# A nanobody against a WapI family immunity protein

Target, a WapI family immunity protein from Hymenobacteraceae (possibly a single domain): MKVQNELKNRTIEVIVAESIKEDYPSYRLEVGLDTEIIKGSFRKHIWISLGDLENFISSLNELDKTRKGQAEIQGMSPGEFTLYFRAIDNLGHLAVGINLLEEDRIANDYSYDIKVEFQVDPTILPSVISDLRKIIE

Starting nanobody, numbered sequentially along the chain: QVQLVESGGGLVQAGGTLKLSCAASGSSFSIYFMAWYRQAPGKQRELVASIIDNGRTKYADSVKGRFTISKDNAENTLYLRMNSLKPEDTAVYYCKALVFVDERPVFYWGQGTQVTVSS

The predicted pose of the binder on its target:
């Protein structure tokens, strides 16, 4: 899954790096964030569960149908990762947003709290949904 | 690390009832899936019943209507109430869990509890 703004200078990318397939599938995602605001790109591995992914897909379908509300997924580690799409007006405009948090500076030698949101073309939602469904299959 | 400990097995006559327990313990974990599996001598381990974090359950066809899976979230304890037991239910019963620990999901197994149903 790759999501960009119109100018293609804001990018969120999600790639499946690893999966647990038995019983209750879980997925290790490589999450990439690229903006003009910082030099280089940010990349992090996040675990998500099948249940949260199915709920996210369901919410995205509702958002695509109604063009109202928000669809959100969180990582299995509390507070670490949030990815969402939301309606920003009643004209069908959408935003995508990502929150990334690392609190434990002692264990990881650094910490960060990143919140980025940008506008996207709402016609991307069917392809986003399709890409996310492929993670499950 | 997480540890799963089963209890409640034993010898019972056909038509009888048992309640199995599986207590999960350890530091700093979240449970997403728990299940009972069983293994009879010379057979492969098979799913008996499962429950996920939102409470949704699944049962093997051979136990539907006789067995009930449940979970106590406050105690992190999984139960299996087994009614109308049959000789073919004789097996070692294992607890399995998918647990998020140390920033990753890991499957854990208990050591098992023997259930023996006499005719």
């Amino acid at each position: 899954m790759k999501v960009q703004n119109e100018l293609k200078n804001r990018t969120i990318e999600v790639i499946v790096a690893e999966s647990i397939k038995e019983d209750y599938p879980s997925y290790r995602l490589e999450v990439g964030l690229d903006t003009e605001i910082i030099k280089g790109s940010f990349r992090k591995h996040i675990w998500i569960s099948l249940g949260d992914l199915e709920n996210f897909i369901s919410s995205l379908n509702e958002l695509d149908k109604t063009r109202k509300g928000q669809a959100e997924i969180q990582g299995m580690s509390p507070g670490e990762f949030t990815l969402y799409f939301r309606a920003i007006d009643n004209l069908g405009h959408l935003a995508v947003g990502i929150n990334l948090l690392e609190e434990d500076r002692i264990a990881n030698d650094y910490s960060y709290d990143i919140k980025v949101e940008f506008q996207v073309d709402p016609t991307i939602l069917p392809s986003v949904i399709s890409d996310l469904r492929k993670i499950i299959e | 690390q997480v540890q799963l400990v089963e209890s409640g097995g034993g010898l019972v006559q056909a038509g009888g009832t048992l309640k199995l327990s599986c207590a999960a313990s350890g530091s700093s974990f979240s449970i997403y899936f728990m299940a009972w599996y069983r293994q009879a001598p010379g057979k492969q381990r098979e799913l008996v019943a499962s429950i996920i974090d939102n409470g949704r359950t699944k049962y093997a066809d051979s136990v539907k209507g006789r067995f009930t899976i449940s979970k106590d979230n406050a105690e992190n304890t999984l139960y299996l109430r087994m009614n109308s037991l049959k000789p073919e239910d004789t097996a070692v019963y294992y607890c399995k869990a998918l647990v998020f620990v140390d920033e990753r999901p890991v499957f854990y197994w208990g050591q098992g509890t023997q259930v023996t149903v006499s005719s």

All structures and binding outcomes here were computed from models, not measured.

## CDR2 and CDR3 at the interface

The D53S/F100H/P105R/F107M variant was predicted to bind far less tightly than its parent, the starting nanobody. In the parent, D53 hydrogen-bonded to target Y24, while CDR3 residues F100, P105 and F107 together covered target I20, E22, D23, W47, M76 and S77. The variant had no reliable placement, so no single swap could be blamed.

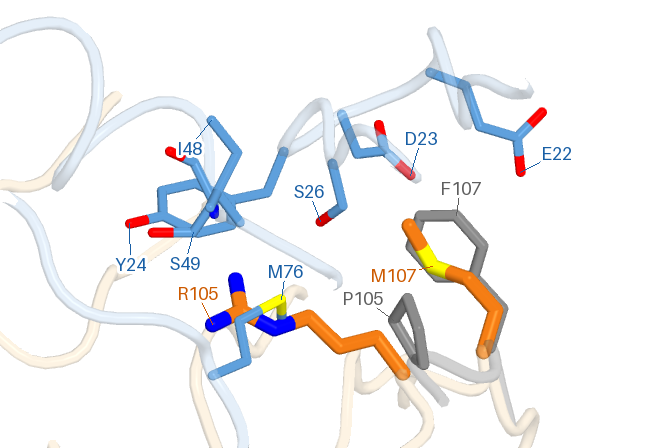
P105R and F107M, overlaid on the parent's pose near target E22, D23, Y24 and M76, with old side chains gray, new ones orange and target residues blue. Each close-up shows one of several predicted models, with close polar atoms joined by dashes; the description keeps to bonds found in a majority of the models.

## Around target Y24

The binder with Y32F/I52T was predicted to outbind the parent and replaced it. In CDR1, F32 still lay against target Y24 and M76, giving up the tyrosine's hydrogen bond to the M76 backbone. In CDR2, the smaller T52 still touched Y24. That hydrogen bond appeared dispensable, but the contacts did not explain the gain.

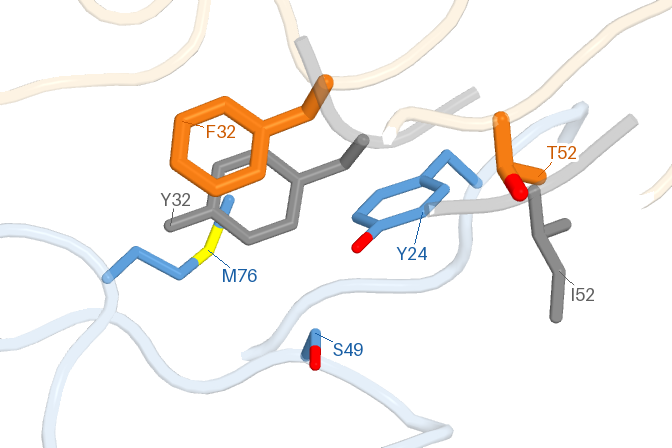
Y32F and I52T beside target Y24, S49 and M76.

For F33Y/R56T/L98Y/D102P, the computed verdict was improved binding, and all four swaps were carried forward. Y98 kept the leucine's contact with target Y24 and added a hydrogen bond to target S26. Y33 packed against target D23 and Y24 as before, and positions 56 and 102 had no lasting target contact either way.

Elsewhere, binder E103 no longer sat close to target E80 and E102, and binder P105 lost contact with target I20. The new hydrogen bond and reduced charge repulsion were both plausible contributors.

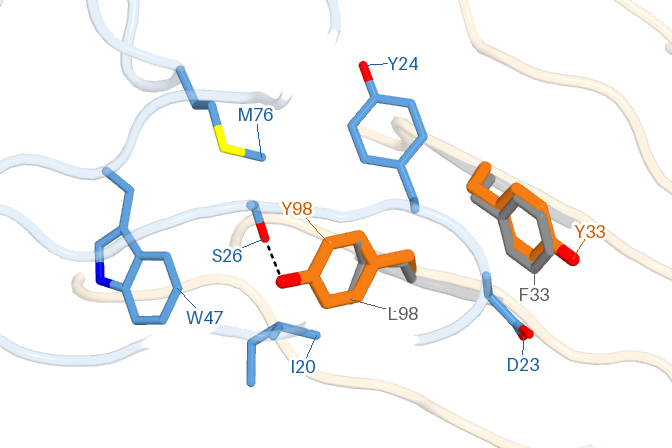
L98Y and F33Y with target D23, Y24 and S26.

## CDR3 over target I20, W47 and M76

P105N/F107Y was modelled as a strongly affinity-reducing change. The parent's P105 rested on target W47 and M76, and its F107 on target I20, E22 and D23. No dependable pose emerged with the more polar pair. Losing proline may have loosened the loop as well as removing a nonpolar contact.

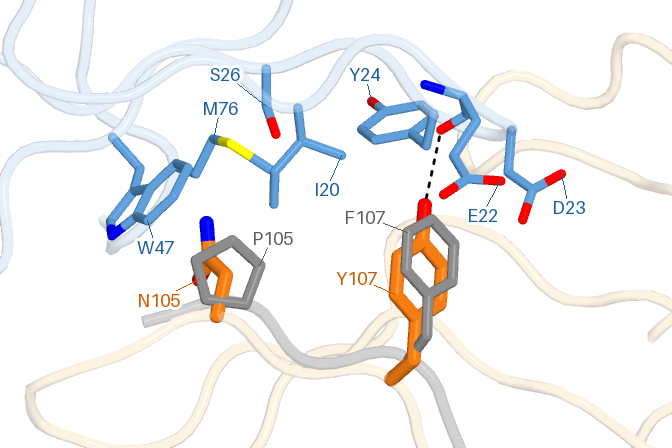
F107Y and P105N among target I20, E22, D23, W47 and M76.

For Y33N/P105Y, predicted affinity fell steeply, and the binding mode was uncertain. Asparagine removed the ring that had met target D23 and Y24, while tyrosine put a bulky group where the compact proline had met target W47 and M76. Either could have upset the fit.

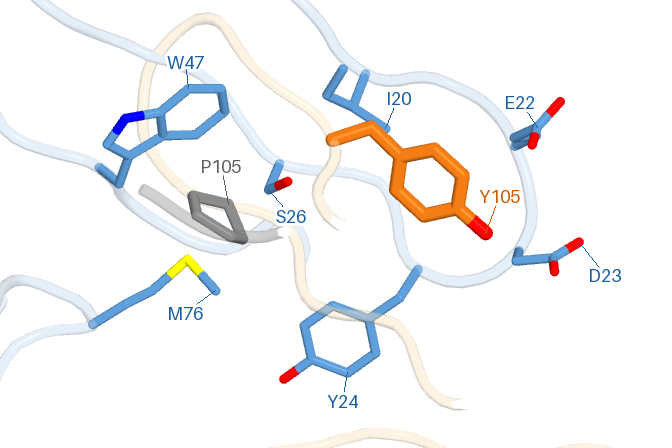
P105Y, overlaid on the parent's pose near target I20, W47 and M76.

The F100W/V101S binder was a stronger predicted hit and became the parent. W100 contacted target W47, M76 and S77, as phenylalanine had, while position 101 made no consistent contact before or after. Binder K96 lost its salt bridge to target E22, and binder F107 its packing there. The larger indole may have covered its patch more fully, though it was not tested apart from V101S.

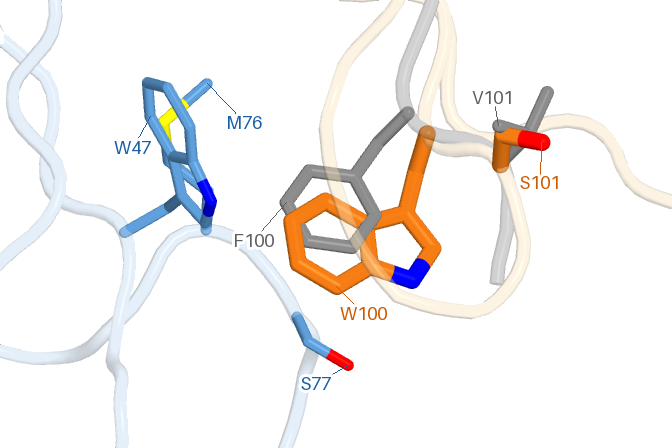
F100W and V101S beside target W47, M76 and S77.

## The CDR loops across target E18, Y24 and W47

The T52N/Y98P/R104K/F107Q variant was expected to bind much less tightly than the parent, and its position on the target was unresolved. The swaps altered T52 against target Y24, removed the rings of Y98 and F107, and replaced R104, which had formed a salt bridge with target E18 and lain against target W47. Lysine kept the charge but lacked arginine's flat group for lying on a ring.

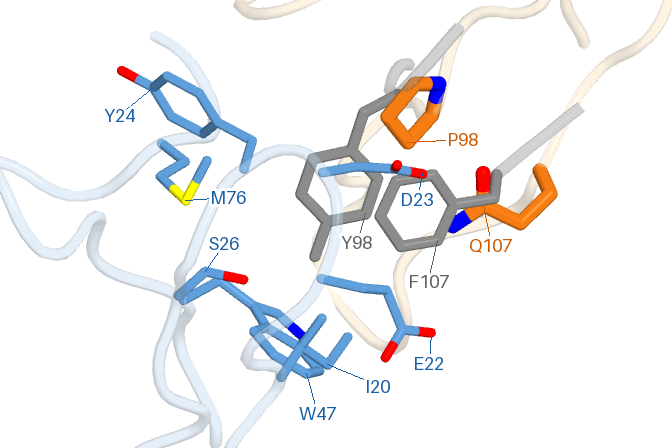
Y98P and F107Q among target I20, D23, Y24 and S26.

The binder with F32H/R104I badly underperformed the parent in the prediction and found no convincing pose. Histidine brought a more polar ring to the spot where F32 had met target Y24 and M76. Isoleucine could not reproduce R104's salt bridge to target E18. Their separate costs were unknown.

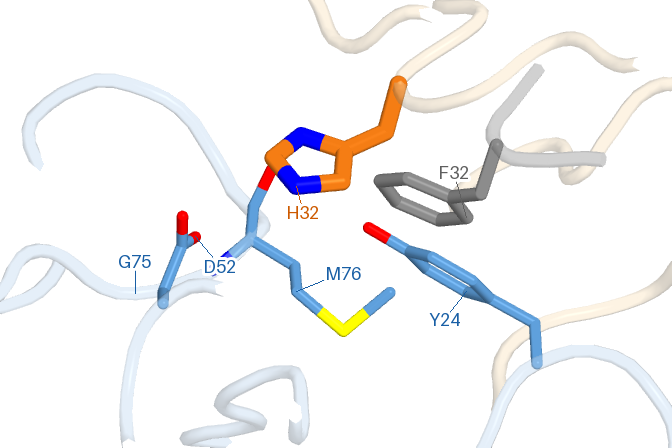
F32H near target Y24, G75 and M76.

## Contacts with target Y24 and S26

For D53Y/Y98V, the computed verdict was worsened binding. Both new side chains packed against target Y24, but the hydrogen bonds from D53 to Y24 and from Y98 to target S26 were gone. Binder F107 also left target D23, while binder E103 gained a backbone hydrogen bond with target W47. Packing apparently did not make up for the lost polar contacts.

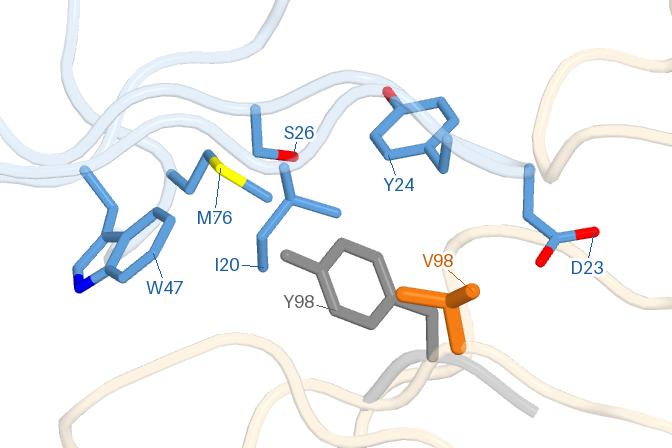
Y98V with target Y24, S26 and W47.

Y98V/W100Y was predicted to reduce affinity sharply. V98 again touched target Y24 without bonding to S26, and Y100 met target W47, M76 and S77 with a smaller ring than tryptophan's. New contacts from binder E103 to target W47 and binder P105 to target I20 did not compensate. Reaching the same residues seemed no guarantee of an equally good fit.

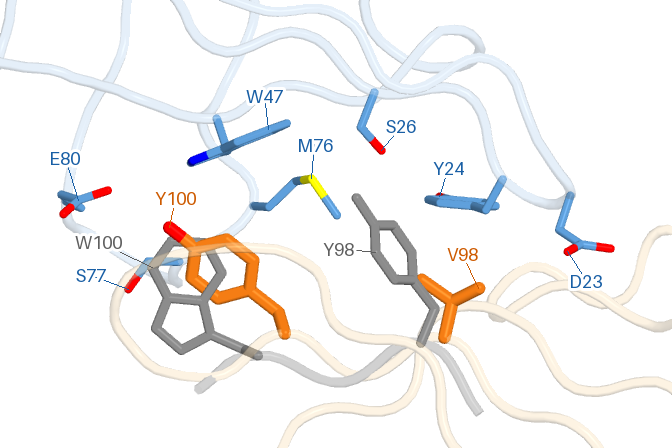
W100Y and Y98V with target Y24, S26, W47, M76 and S77.

## The surface from target P78 to I20

For S30W/F32L/D53V/P105R, modelled affinity dropped far below the parent's, with no trustworthy pose. Binder S30 had only grazed target P78. The other swaps removed F32's ring from target Y24 and M76, took away D53's hydrogen-bonding group, and put a long, charged side chain in place of the proline on target W47 and M76.

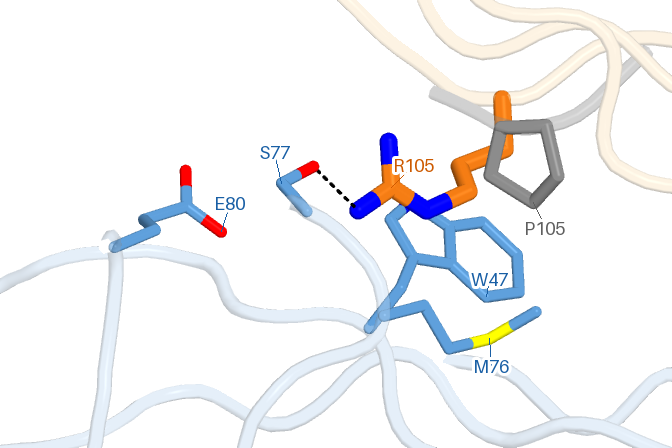
P105R near target W47, M76, S77 and E80.

The D53Y/F107M binder was a much weaker predicted hit. Y53 only brushed target Y24, without the aspartate's hydrogen bond. M107 made glancing contact with target I20, E22 and D23, where phenylalanine had packed on I20 and D23. Binder Y98 gained contact with I20, but binder W100 and P105 both lost target M76. The flexible methionine may have seated CDR3 less well than a flat ring.

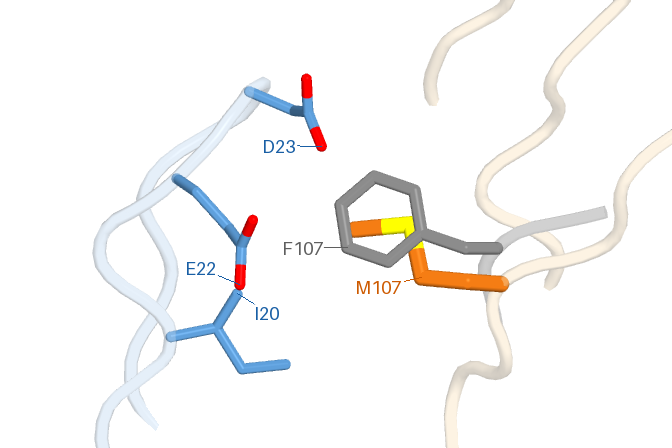
F107M beside target I20, E22 and D23.

The D53N/Y98V/R104P/F107L variant was expected to bind far less tightly than the parent and could not be placed with confidence. Asparagine dropped D53's charge beside target Y24, valine lacked the hydroxyl for target S26, and proline could not pair with target E18. Leucine replaced the ring over target I20 and D23. These effects could not be separated.

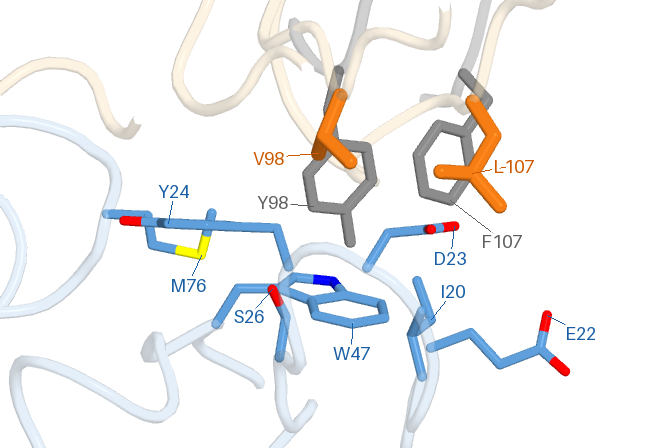
Y98V and F107L among target I20, D23, Y24 and S26.

## Binder rings on target Y24 and I20

The binder with F32M/Y98L was predicted to underperform the parent by a wide margin. M32 still met target Y24 and M76, and L98 still met Y24, but the bond to target S26 disappeared. So did binder D53's bond to Y24, and binder P105 traded target M76 for I20. The rings may have helped hold their neighbours in position.

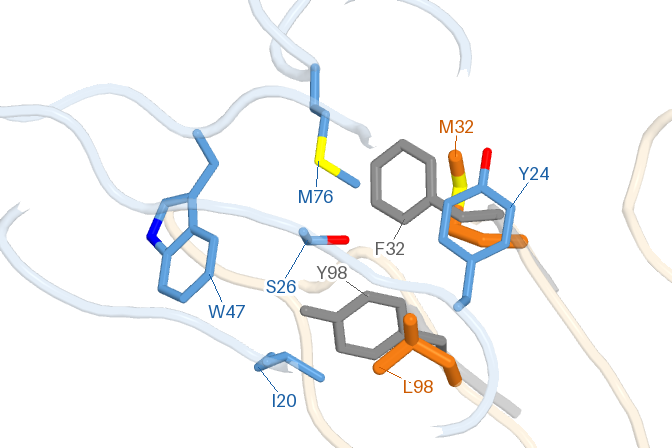
Y98L and F32M with target Y24, S26 and M76.

For P105I/F107L, the computed verdict was much worse binding, with no well-defined pose. Both side chains stayed nonpolar, in places that had faced target W47 and M76, and target I20 and D23, respectively. This suggested that hydrophobicity alone was insufficient, and that shape or loop rigidity mattered too.

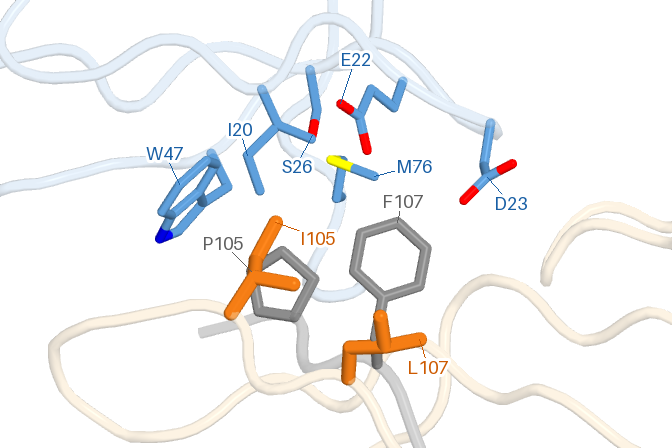
P105I and F107L among target I20, D23, W47 and M76.

Y33F/T57I/Y98A/F107Y was modelled as a large loss of affinity. F33 kept its packing on target D23 and Y24, and position 57 remained without a stable target contact. Y107 kept target I20 and D23 and added a hydrogen bond to the Y24 backbone, but A98 lost both Y24 and S26. Binder D53's bond to Y24 also vanished, and binder P105 shifted from target M76 to I20. Truncating Y98 was a likely cost, though not an isolated one.

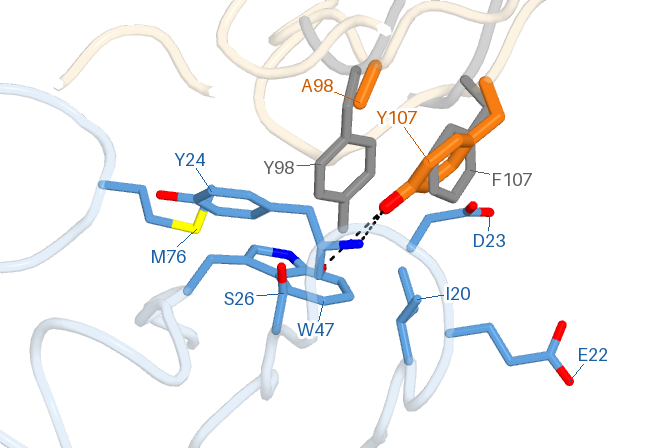
F107Y and Y98A with target I20, D23, Y24 and S26.

## The whole interface

The best design was the F100W/V101S variant, carrying Y32F/F33Y/I52T/R56T/L98Y/F100W/V101S/D102P in all. It had a confidently modelled interface and was predicted to bind far better than the start.

Its sequence: QVQLVESGGGLVQAGGTLKLSCAASGSSFSIFYMAWYRQAPGKQRELVASITDNGTTKYADSVKGRFTISKDNAENTLYLRMNSLKPEDTAVYYCKAYVWSPERPVFYWGQGTQVTVSS

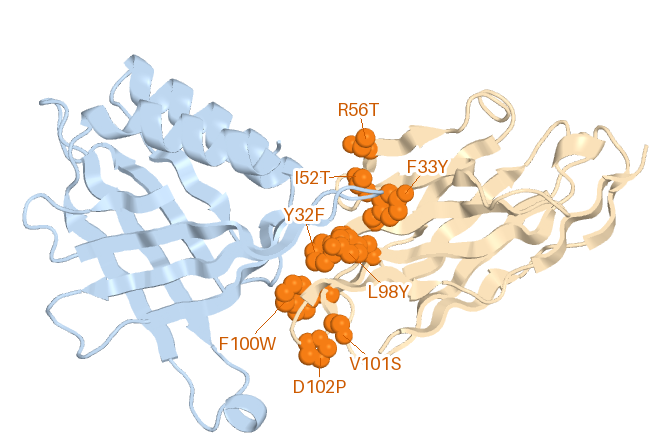
The final complex, with the target pale blue, the binder pale orange and side chains that differ from the start as orange spheres.

The predictions favored surrounding target Y24 with aromatic binder residues F32, Y33 and Y98, alongside a small T52 and a hydrogen-bonding D53. Tyrosine suited position 98, probably because it both packed on Y24 and reached target S26. Along CDR3, they favored a large W100 on target W47, M76 and S77, a compact P105 on W47 and M76, and F107 on target I20 and D23. Binder R104 supplied positive charge for target E18, while binder K96 and Y37, never varied, paired with target D23.

The predictions argued against trading these rings for aliphatic or small polar side chains, and possibly against acidic residues near target E80 and E102. Every variant that replaced binder D53, Y98, R104, P105 or F107 had lower predicted binding. Because swaps always came in groups, these preferences remained inferences about each position.